Researcher: The target is a diguanylate cyclase/phosphodiesterase from Acidithiobacillus, possibly just one domain of it, and the binder is an 85-residue minibinder.

Target sequence: MIVIHNQRVKSFIGALHSSAPFPALVTEPDAENSCHLGLWLLGEGKLQYGGNAALYRQLQERHARLHALAREAKALYDAGDKKGALQKGMDLERENEKLMALLKQ

Starting binder: SLREEKERKIREIRRRLERARRRIAKLPKKYTVIRNLYRVLARKFRKLERHAGDNPQWFFETADAIMFGLNILENAIRRAERAEQ

Computed backbone of the complex, before any changes:
């Protein structure tokens, strides 16, 4: 699951720099409940982290923030503000690092 | 063809969801994680069917995510069934 998730993040960042297609599931309105990591959190992730309500809530919040940053970056990209989109992409990468650190706890 | 590949994915996902539903119906109601994951995947599959003719990239990405979720669901069902033996 982590490998698939990080590949999707890398593909999204790559699309911000190029004409490549954006991964479809990153920017959907409910993506945090329907991407690979989201589905994992609902299943095995709930069993693994659900006993620590604070940690599980932090995972959900950071994951939702990650997708919100992706939507913002895509919106800037679609509006022609490529510099703004790339800056938002850097914010997304930093948020992903925090999310990965939580998953390692 | 592209259409044939989409139809095969839909048939496989439908079959796996139907089988999962029947297995879940035999489990005690305490397995709320399993039941919730099933509902999410079933809802996502209905959206996949409804929009199958739209964007091919979206279709196959969504189908792959559903199949990933089905793998998780089927494993969880299997563990629950063993626990109830």
């Amino acid at each position: 699951m982590i490998v698939i998730h990080n590949q999707r993040v890398k593909s999204f960042i790559g699309a911000l720099h190029s004409s490549a297609p954006f991964p479809a599931l990153v920017t959907e309105p409910d993506a945090e409940n329907s991407c690979h990591l989201g589905l994992w959190l609902l299943g095995e992730g709930k069993l693994q982290y659900g006993g620590n309500a604070a940690l599980y809530r932090q995972l959900q919040e950071r994951h939702a923030r990650l997708h919100a940053l992706a939507r913002e970056a895509k919106a800037l990209y679609d509006a022609g503000d490529k510099k703004g989109a790339l800056q938002k992409g850097m914010d997304l990468e930093r948020e992903n690092e925090k999310l990965m650190a939580l998953l390692k706890q | 063809s592209l259409r044939e590949e989409k139809e095969r994915k839909i048939r496989e996902i439908r079959r796996r969801l139907e089988r999962a539903r029947r297995r879940i119906a035999k489990l005690p109601k305490k397995y709320t994680v399993i039941r919730n994951l099933y509902r999410v995947l079933a809802r996502k599959f209905r959206k996949l069917e409804r929009h199958a003719g739209d964007n091919p990239q979206w279709f196959f990405e969504t189908a792959d995510a559903i199949m990933f979720g089905l793998n998780i669901l089927e494993n969880a069902i299997r563990r629950a069934e063993r626990a109830e033996q």

How does this design sit?

Modeller: It presents its second and third helices. On helix 2, Val33, Val40 and Leu41 rest against target Leu39, Leu42, Gly43 and Lys46. On helix 3, Glu61 forms a salt bridge with target Arg8 and hydrogen bonds to the loop backbone at target Ala24 and Leu25. Further along, binder Phe68 and Ile72 meet target Trp40, and binder Arg79 pairs with target Glu44. All structures and outcomes here are computed predictions, not laboratory measurements. Each round alters the best design so far, called the template.

Researcher: What comes of changing binder glutamate 61 to tyrosine and alanine 65 to serine?

Modeller: Predicted affinity is far lower, and the binder has no reliable placement. Tyrosine cannot reproduce the charge pairing with target Arg8, a plausible cause, although serine also adds a polar group near target Leu25 and Leu39.

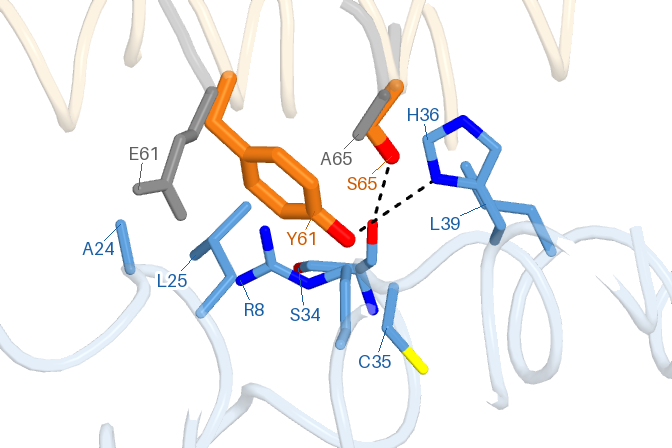
Glutamate 61 to tyrosine and alanine 65 to serine near target Arg8, Leu25 and His36, with old side chains gray, new ones orange and target residues blue. These views use one predicted model apiece and draw its polar contacts as dashes; the text goes by what most predictions agree on, which may be fewer bonds.

Researcher: And leucine 37 to arginine with alanine 65 to isoleucine?

Modeller: That pair is far inferior by the score. Both original residues only graze the target, around its Leu39, yet the variant cannot be placed confidently. There may be little room for a long charged chain or a branched one.

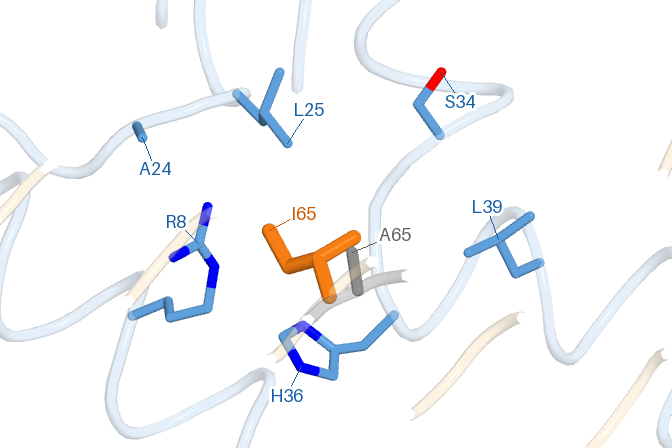
Alanine 65 to isoleucine beside target Leu25, His36 and Leu39.

Researcher: How about glutamate 61 to leucine and phenylalanine 68 to histidine?

Modeller: The design is much less likely to bind, by the model, and its position is uncertain. Leucine can make none of glutamate's polar bonds, while histidine is smaller and more polar than the ring that lay against target Met1, His36 and Trp40. Either could be responsible.

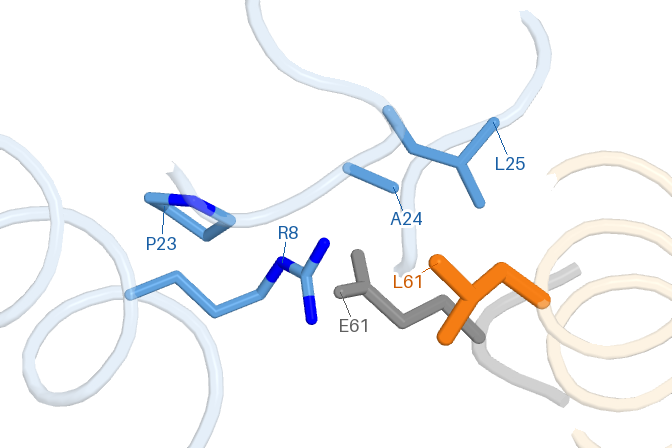
Glutamate 61 to leucine near target Arg8, Ala24 and Leu25.

Researcher: What about glutamate 61 to phenylalanine with isoleucine 72 to valine?

Modeller: Predicted affinity is again much lower, with no dependable arrangement. An aromatic ring seems a poor partner for target Arg8 and the nearby backbone, and valine shortens a side chain that reached target Trp40 and Glu44.

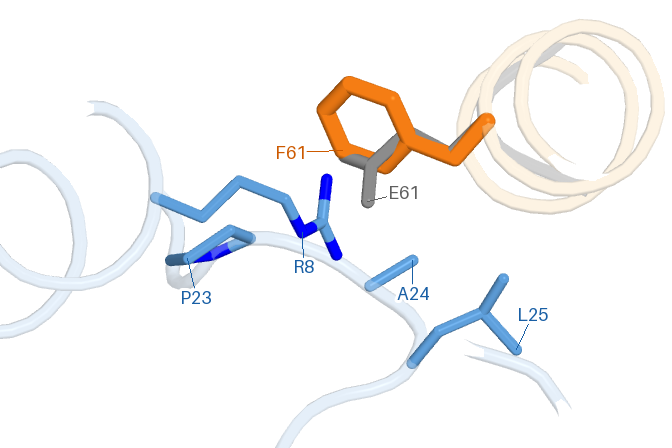
Glutamate 61 to phenylalanine beside target Arg8, Pro23 and Ala24.

Researcher: Suppose we change valine 33 to alanine and glutamate 61 to proline?

Modeller: By the score, that is far inferior, so the starting design remains the template. No convincing complex emerges. Proline removes the charge and may distort helix 3, while alanine offers less surface to target Gly43 and Lys46.

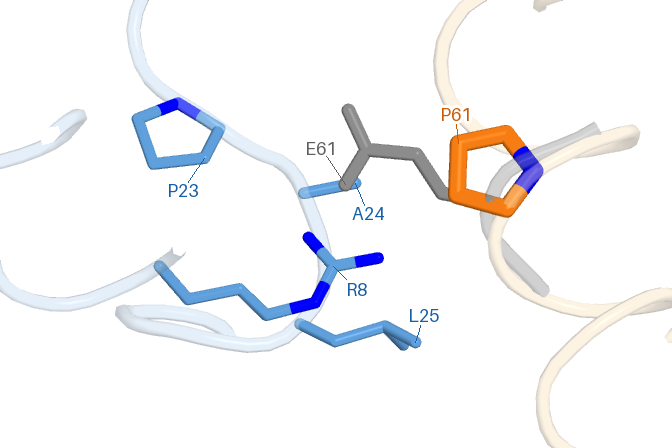
Glutamate 61 to proline near target Arg8, Ala24 and Leu25.

Researcher: What do glycine 53 to asparagine and alanine 76 to leucine do?

Modeller: Predicted affinity is far higher, and this becomes the template. Binder Ala76 had no stable contact, but leucine reaches target Gly43, and binder Asn75 gains a hydrogen bond to target Glu44. Glycine leaves an open patch on a helix, which a larger nonpolar side chain can cover. That may explain the gain, but the loop substitution at 53 could contribute, even without a lasting target contact.

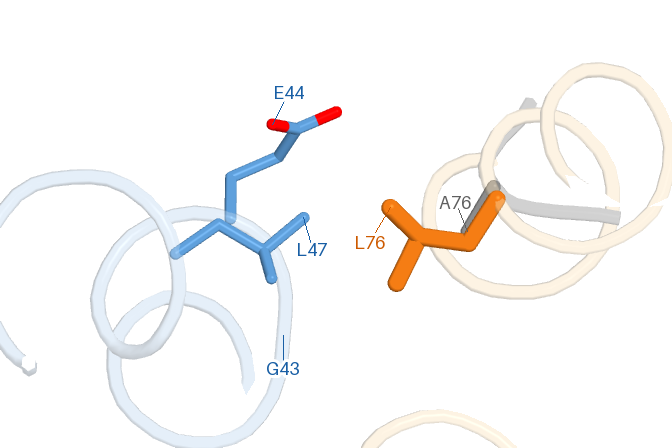
Alanine 76 to leucine beside target Gly43, Glu44 and Leu47.

Researcher: And lysine 44 to valine?

Modeller: It is superior by the score and is carried forward. Valine still rests on target Ser34, though lysine's hydrogen bond is gone. Elsewhere, binder Arg43 gains a salt bridge to target Asp30, binder Thr62 replaces Glu61 against target Leu25, and binder Trp58 loses its hydrogen bond to target Glu28. The shorter side chain perhaps lets the helices settle differently.

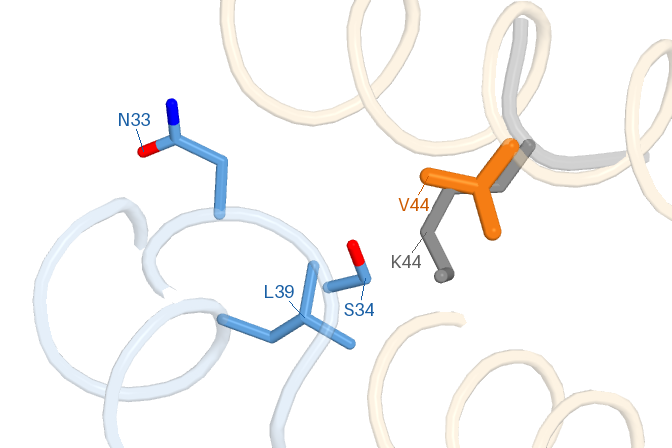
Lysine 44 to valine near target Asn33, Ser34 and Leu39.

Researcher: How does methionine 67 to leucine fare?

Modeller: Predicted affinity is about the same, so the template keeps methionine. Although the position is on helix 3, neither side chain steadily engages the target, which fits the indifference to this conservative substitution.

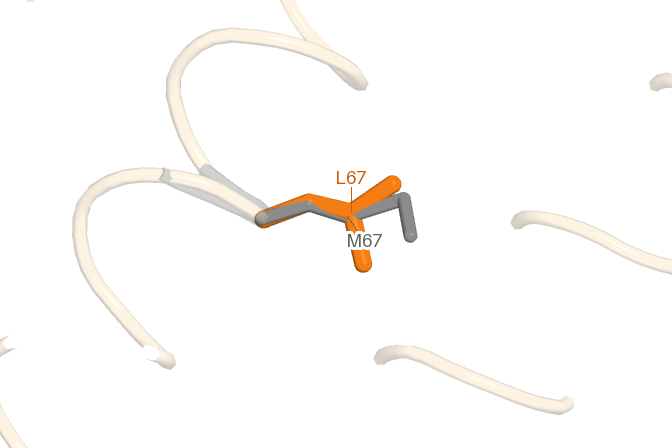
Methionine 67 to leucine, with no target residue close enough to show.

Researcher: What happens with leucine 37 to valine and alanine 65 to glutamine?

Modeller: The variant is far less likely to bind, by the model. Val37 now meets target Leu42, and Gln65 presses against target Leu25 and His36. However, binder Phe68 loses target Trp40, and binder Val33 loses target Leu47. Extra bulk at 65 may prop the surfaces apart, trading useful contacts for poorer ones.

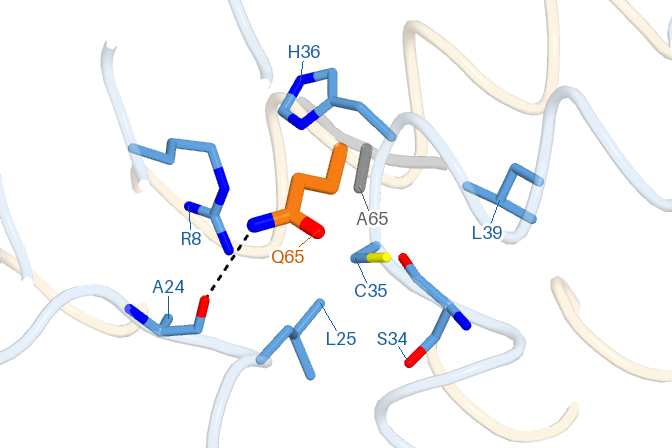
Alanine 65 to glutamine among target Leu25, Ser34 and His36.

Researcher: And lysine 47 to methionine with alanine 65 to methionine?

Modeller: This round is far inferior by the score. Position 47 only brushes the target before and after. Met65 lies against target Leu25, Cys35 and His36, and binder Trp58 regains its bond to target Glu28, but binder Val33 again loses target Leu47. The added contacts don't explain the drop. Crowding would fit every replacement of Ala65, though none is made alone.

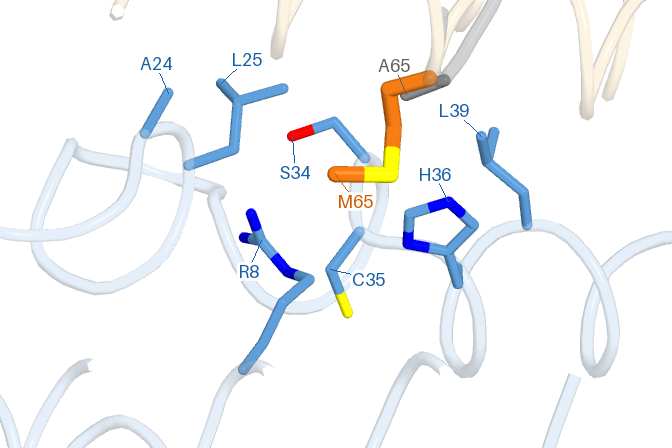
Alanine 65 to methionine beside target Leu25, Cys35 and His36.

Researcher: What of glutamine 57 to methionine and isoleucine 72 to valine?

Modeller: Predicted affinity is much lower. Glutamine's hydrogen bond to the backbone of target Phe22 gives way to nonpolar contact with target Pro21 and Pro23. Meanwhile, Val72 hardly reaches target Trp40, which isoleucine packed against. Both losses may matter.

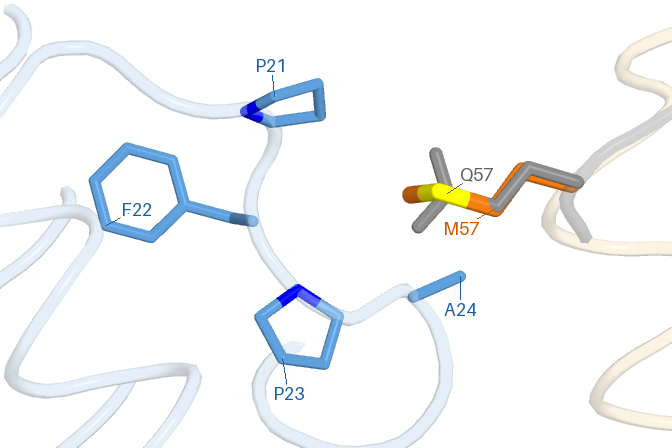
Glutamine 57 to methionine near target Pro21, Phe22 and Pro23.

Researcher: And if glutamine 57 to methionine comes with phenylalanine 68 to arginine?

Modeller: By the model, that design is also far less likely to bind. Met57 makes the same trade, and Arg68 touches target Ile4 in place of Met1, His36 and Trp40. New contacts, including a hydrogen bond from binder Asp64 to target His36, apparently cannot compensate for the missing ring and backbone bond.

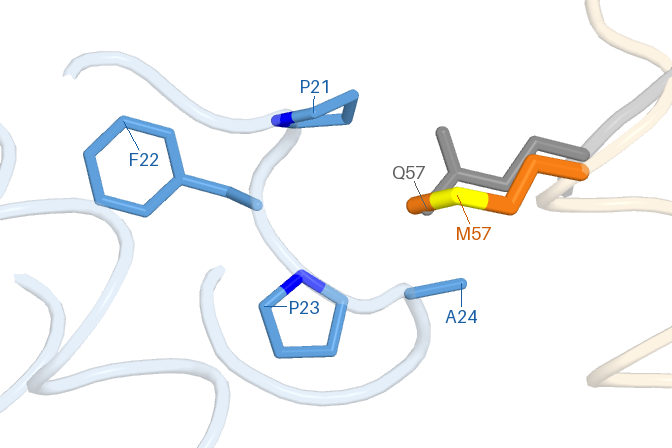
Glutamine 57 to methionine alongside target Pro21 through Ala24.

Researcher: What does arginine 43 to glutamine do?

Modeller: It is inferior by the score, so arginine stays. The salt bridge to target Asp30 disappears, and neutral glutamine finds no steady partner. Target Leu25 also shifts from binder Thr62 back to Glu61. As a lone substitution, this is fairly direct evidence that the charge pair helps.

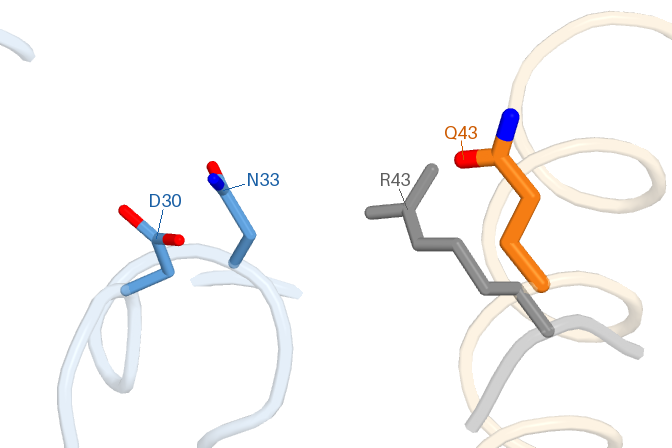
Arginine 43 to glutamine near target Asp30 and Asn33.

Researcher: How about glutamate 49 to lysine?

Modeller: The design is about as likely to bind, by the model, and the template is unchanged. Neither residue holds a target contact from this spot on helix 2, so its charge seems unimportant. Binder Phe68 picks up target Ile4 without evident benefit.

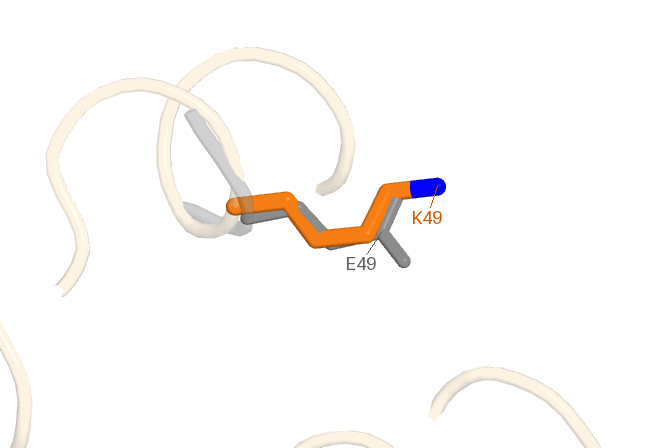
Glutamate 49 to lysine, with no target residue near enough to draw.

Researcher: What follows from valine 40 to isoleucine and glutamate 61 to arginine?

Modeller: Predicted affinity is far lower, and no trustworthy binding geometry remains. Arginine would put a positive charge opposite target Arg8, probably turning attraction into repulsion. The effect of the larger Ile40, where valine met target Leu42, cannot be separated out.

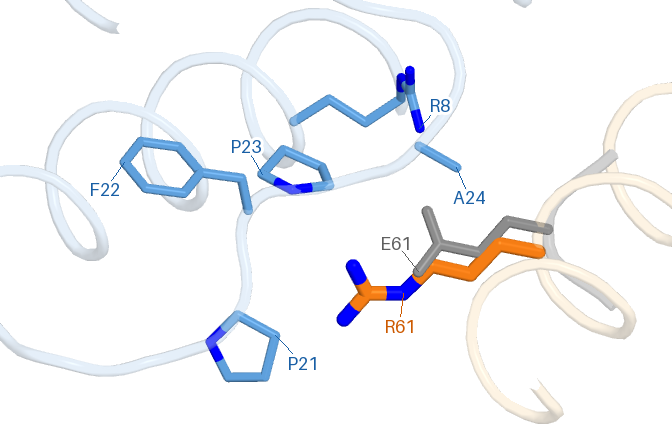
Glutamate 61 to arginine beside target Arg8, Pro23 and Ala24.

Researcher: And leucine 41 to glutamate with tryptophan 58 to tyrosine?

Modeller: The result is far inferior by the score. The model cannot place it with confidence, so only the old contacts offer clues. Glutamate would bring a charge against nonpolar target Leu39, and tyrosine offers a smaller ring where tryptophan covered target Ala24.

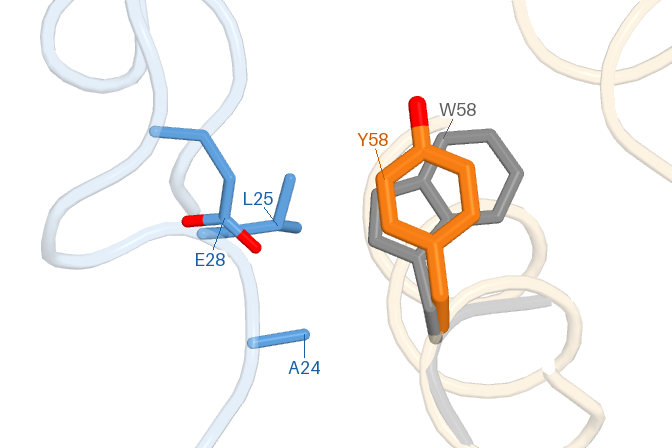
Tryptophan 58 to tyrosine, with the variant laid onto the template's pose, near target Ala24, Leu25 and Glu28.

Researcher: What about phenylalanine 68 to alanine and leucine 76 to glycine?

Modeller: Binding is much less likely, by the model, with no well-defined complex. These substitutions strip away the side chains covering target Met1, His36, Trp40 and Gly43. Glycine may also loosen helix 3.

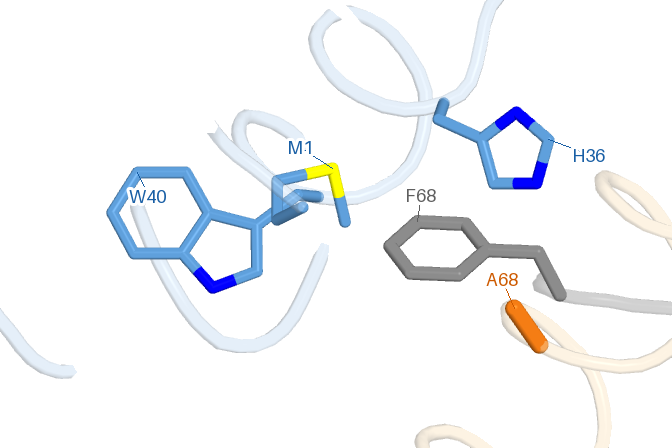
Phenylalanine 68 to alanine near target Met1, His36 and Trp40.

Researcher: How do glutamate 18 to arginine and valine 44 to asparagine turn out?

Modeller: Predicted affinity is higher, and both enter the template. Where valine leaned on target Ser34, Asn44 hydrogen bonds to the backbone of target Asn33. A compact polar side chain plausibly suits this edge of the site. Position 18, on helix 1, has no steady target contact either way, but an indirect contribution remains possible.

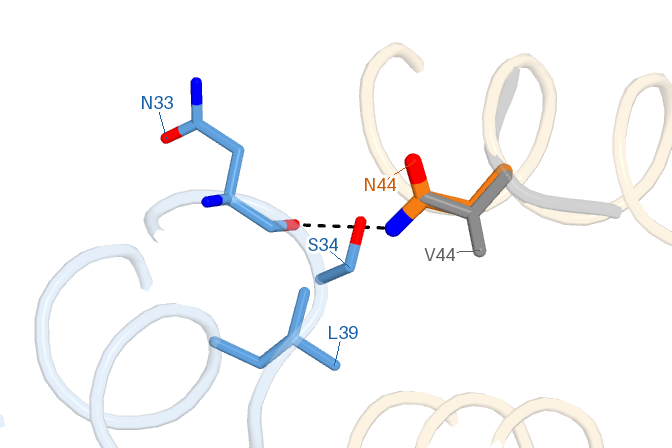
Valine 44 to asparagine beside target Asn33, Ser34 and Leu39.

Researcher: And aspartate 64 to glutamate with phenylalanine 68 to methionine?

Modeller: They leave the design roughly level by the score and are not kept. Asp64 only skimmed target His36, whereas the longer Glu64 packs and hydrogen bonds there. Met68 retains target His36 but gives up Met1 and Trp40. A gain and a loss may be cancelling.

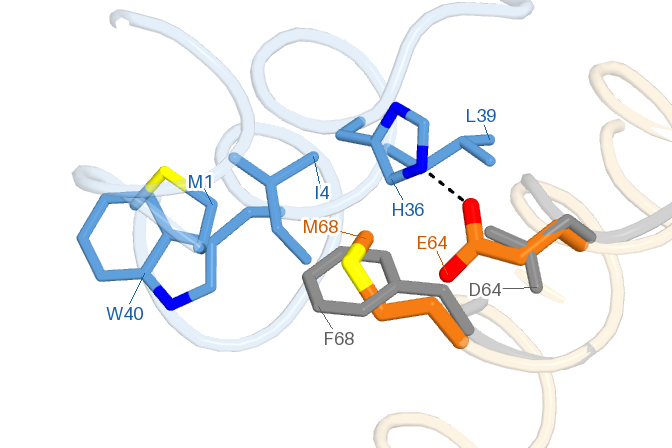
Aspartate 64 to glutamate and phenylalanine 68 to methionine near target Met1, His36 and Trp40.

Researcher: Which design is best overall?

Modeller: The one carrying Arg18, Asn44, Asn53 and Leu76. Its predicted affinity is far higher than the starting design's, and its interface is confidently modelled.

Final binder: SLREEKERKIREIRRRLRRARRRIAKLPKKYTVIRNLYRVLARNFRKLERHANDNPQWFFETADAIMFGLNILENLIRRAERAEQ

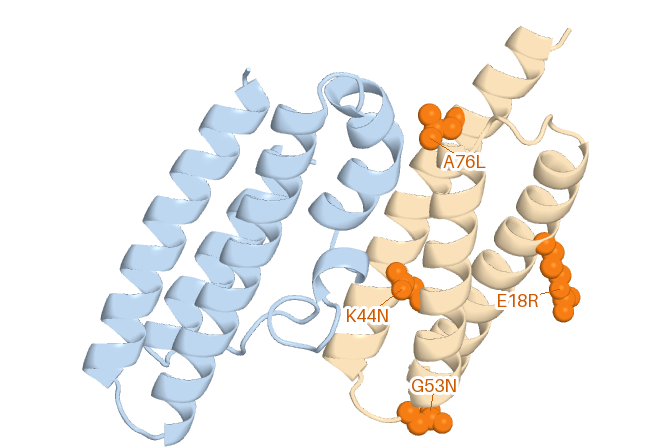
The whole final complex, with the target pale blue, the binder pale orange and side chains that differ from the start as orange spheres.

Researcher: So what does this target want from a binder?

Modeller: The predictions favor nonpolar cover for the target helix around Trp40. Binder Val33, Val40, Leu41, Phe68 and Ile72 supply it, with Leu76 extending over target Gly43. Beside that patch, they favor specific polar partners: glutamate at 61 for target Arg8 and the Ala24 backbone, glutamine at 57 for the target's Phe22 backbone, and a compact residue such as asparagine at 44. Positive charge suits target Asp30, which pairs with binder Arg43 and, in the final design, Lys47.

They also favor keeping alanine at 65, and disfavor replacing Glu61, neutralizing Arg43, and trimming or charging the nonpolar patch. Most of that evidence comes from paired substitutions, so the overall pattern is firmer than the blame on any one position.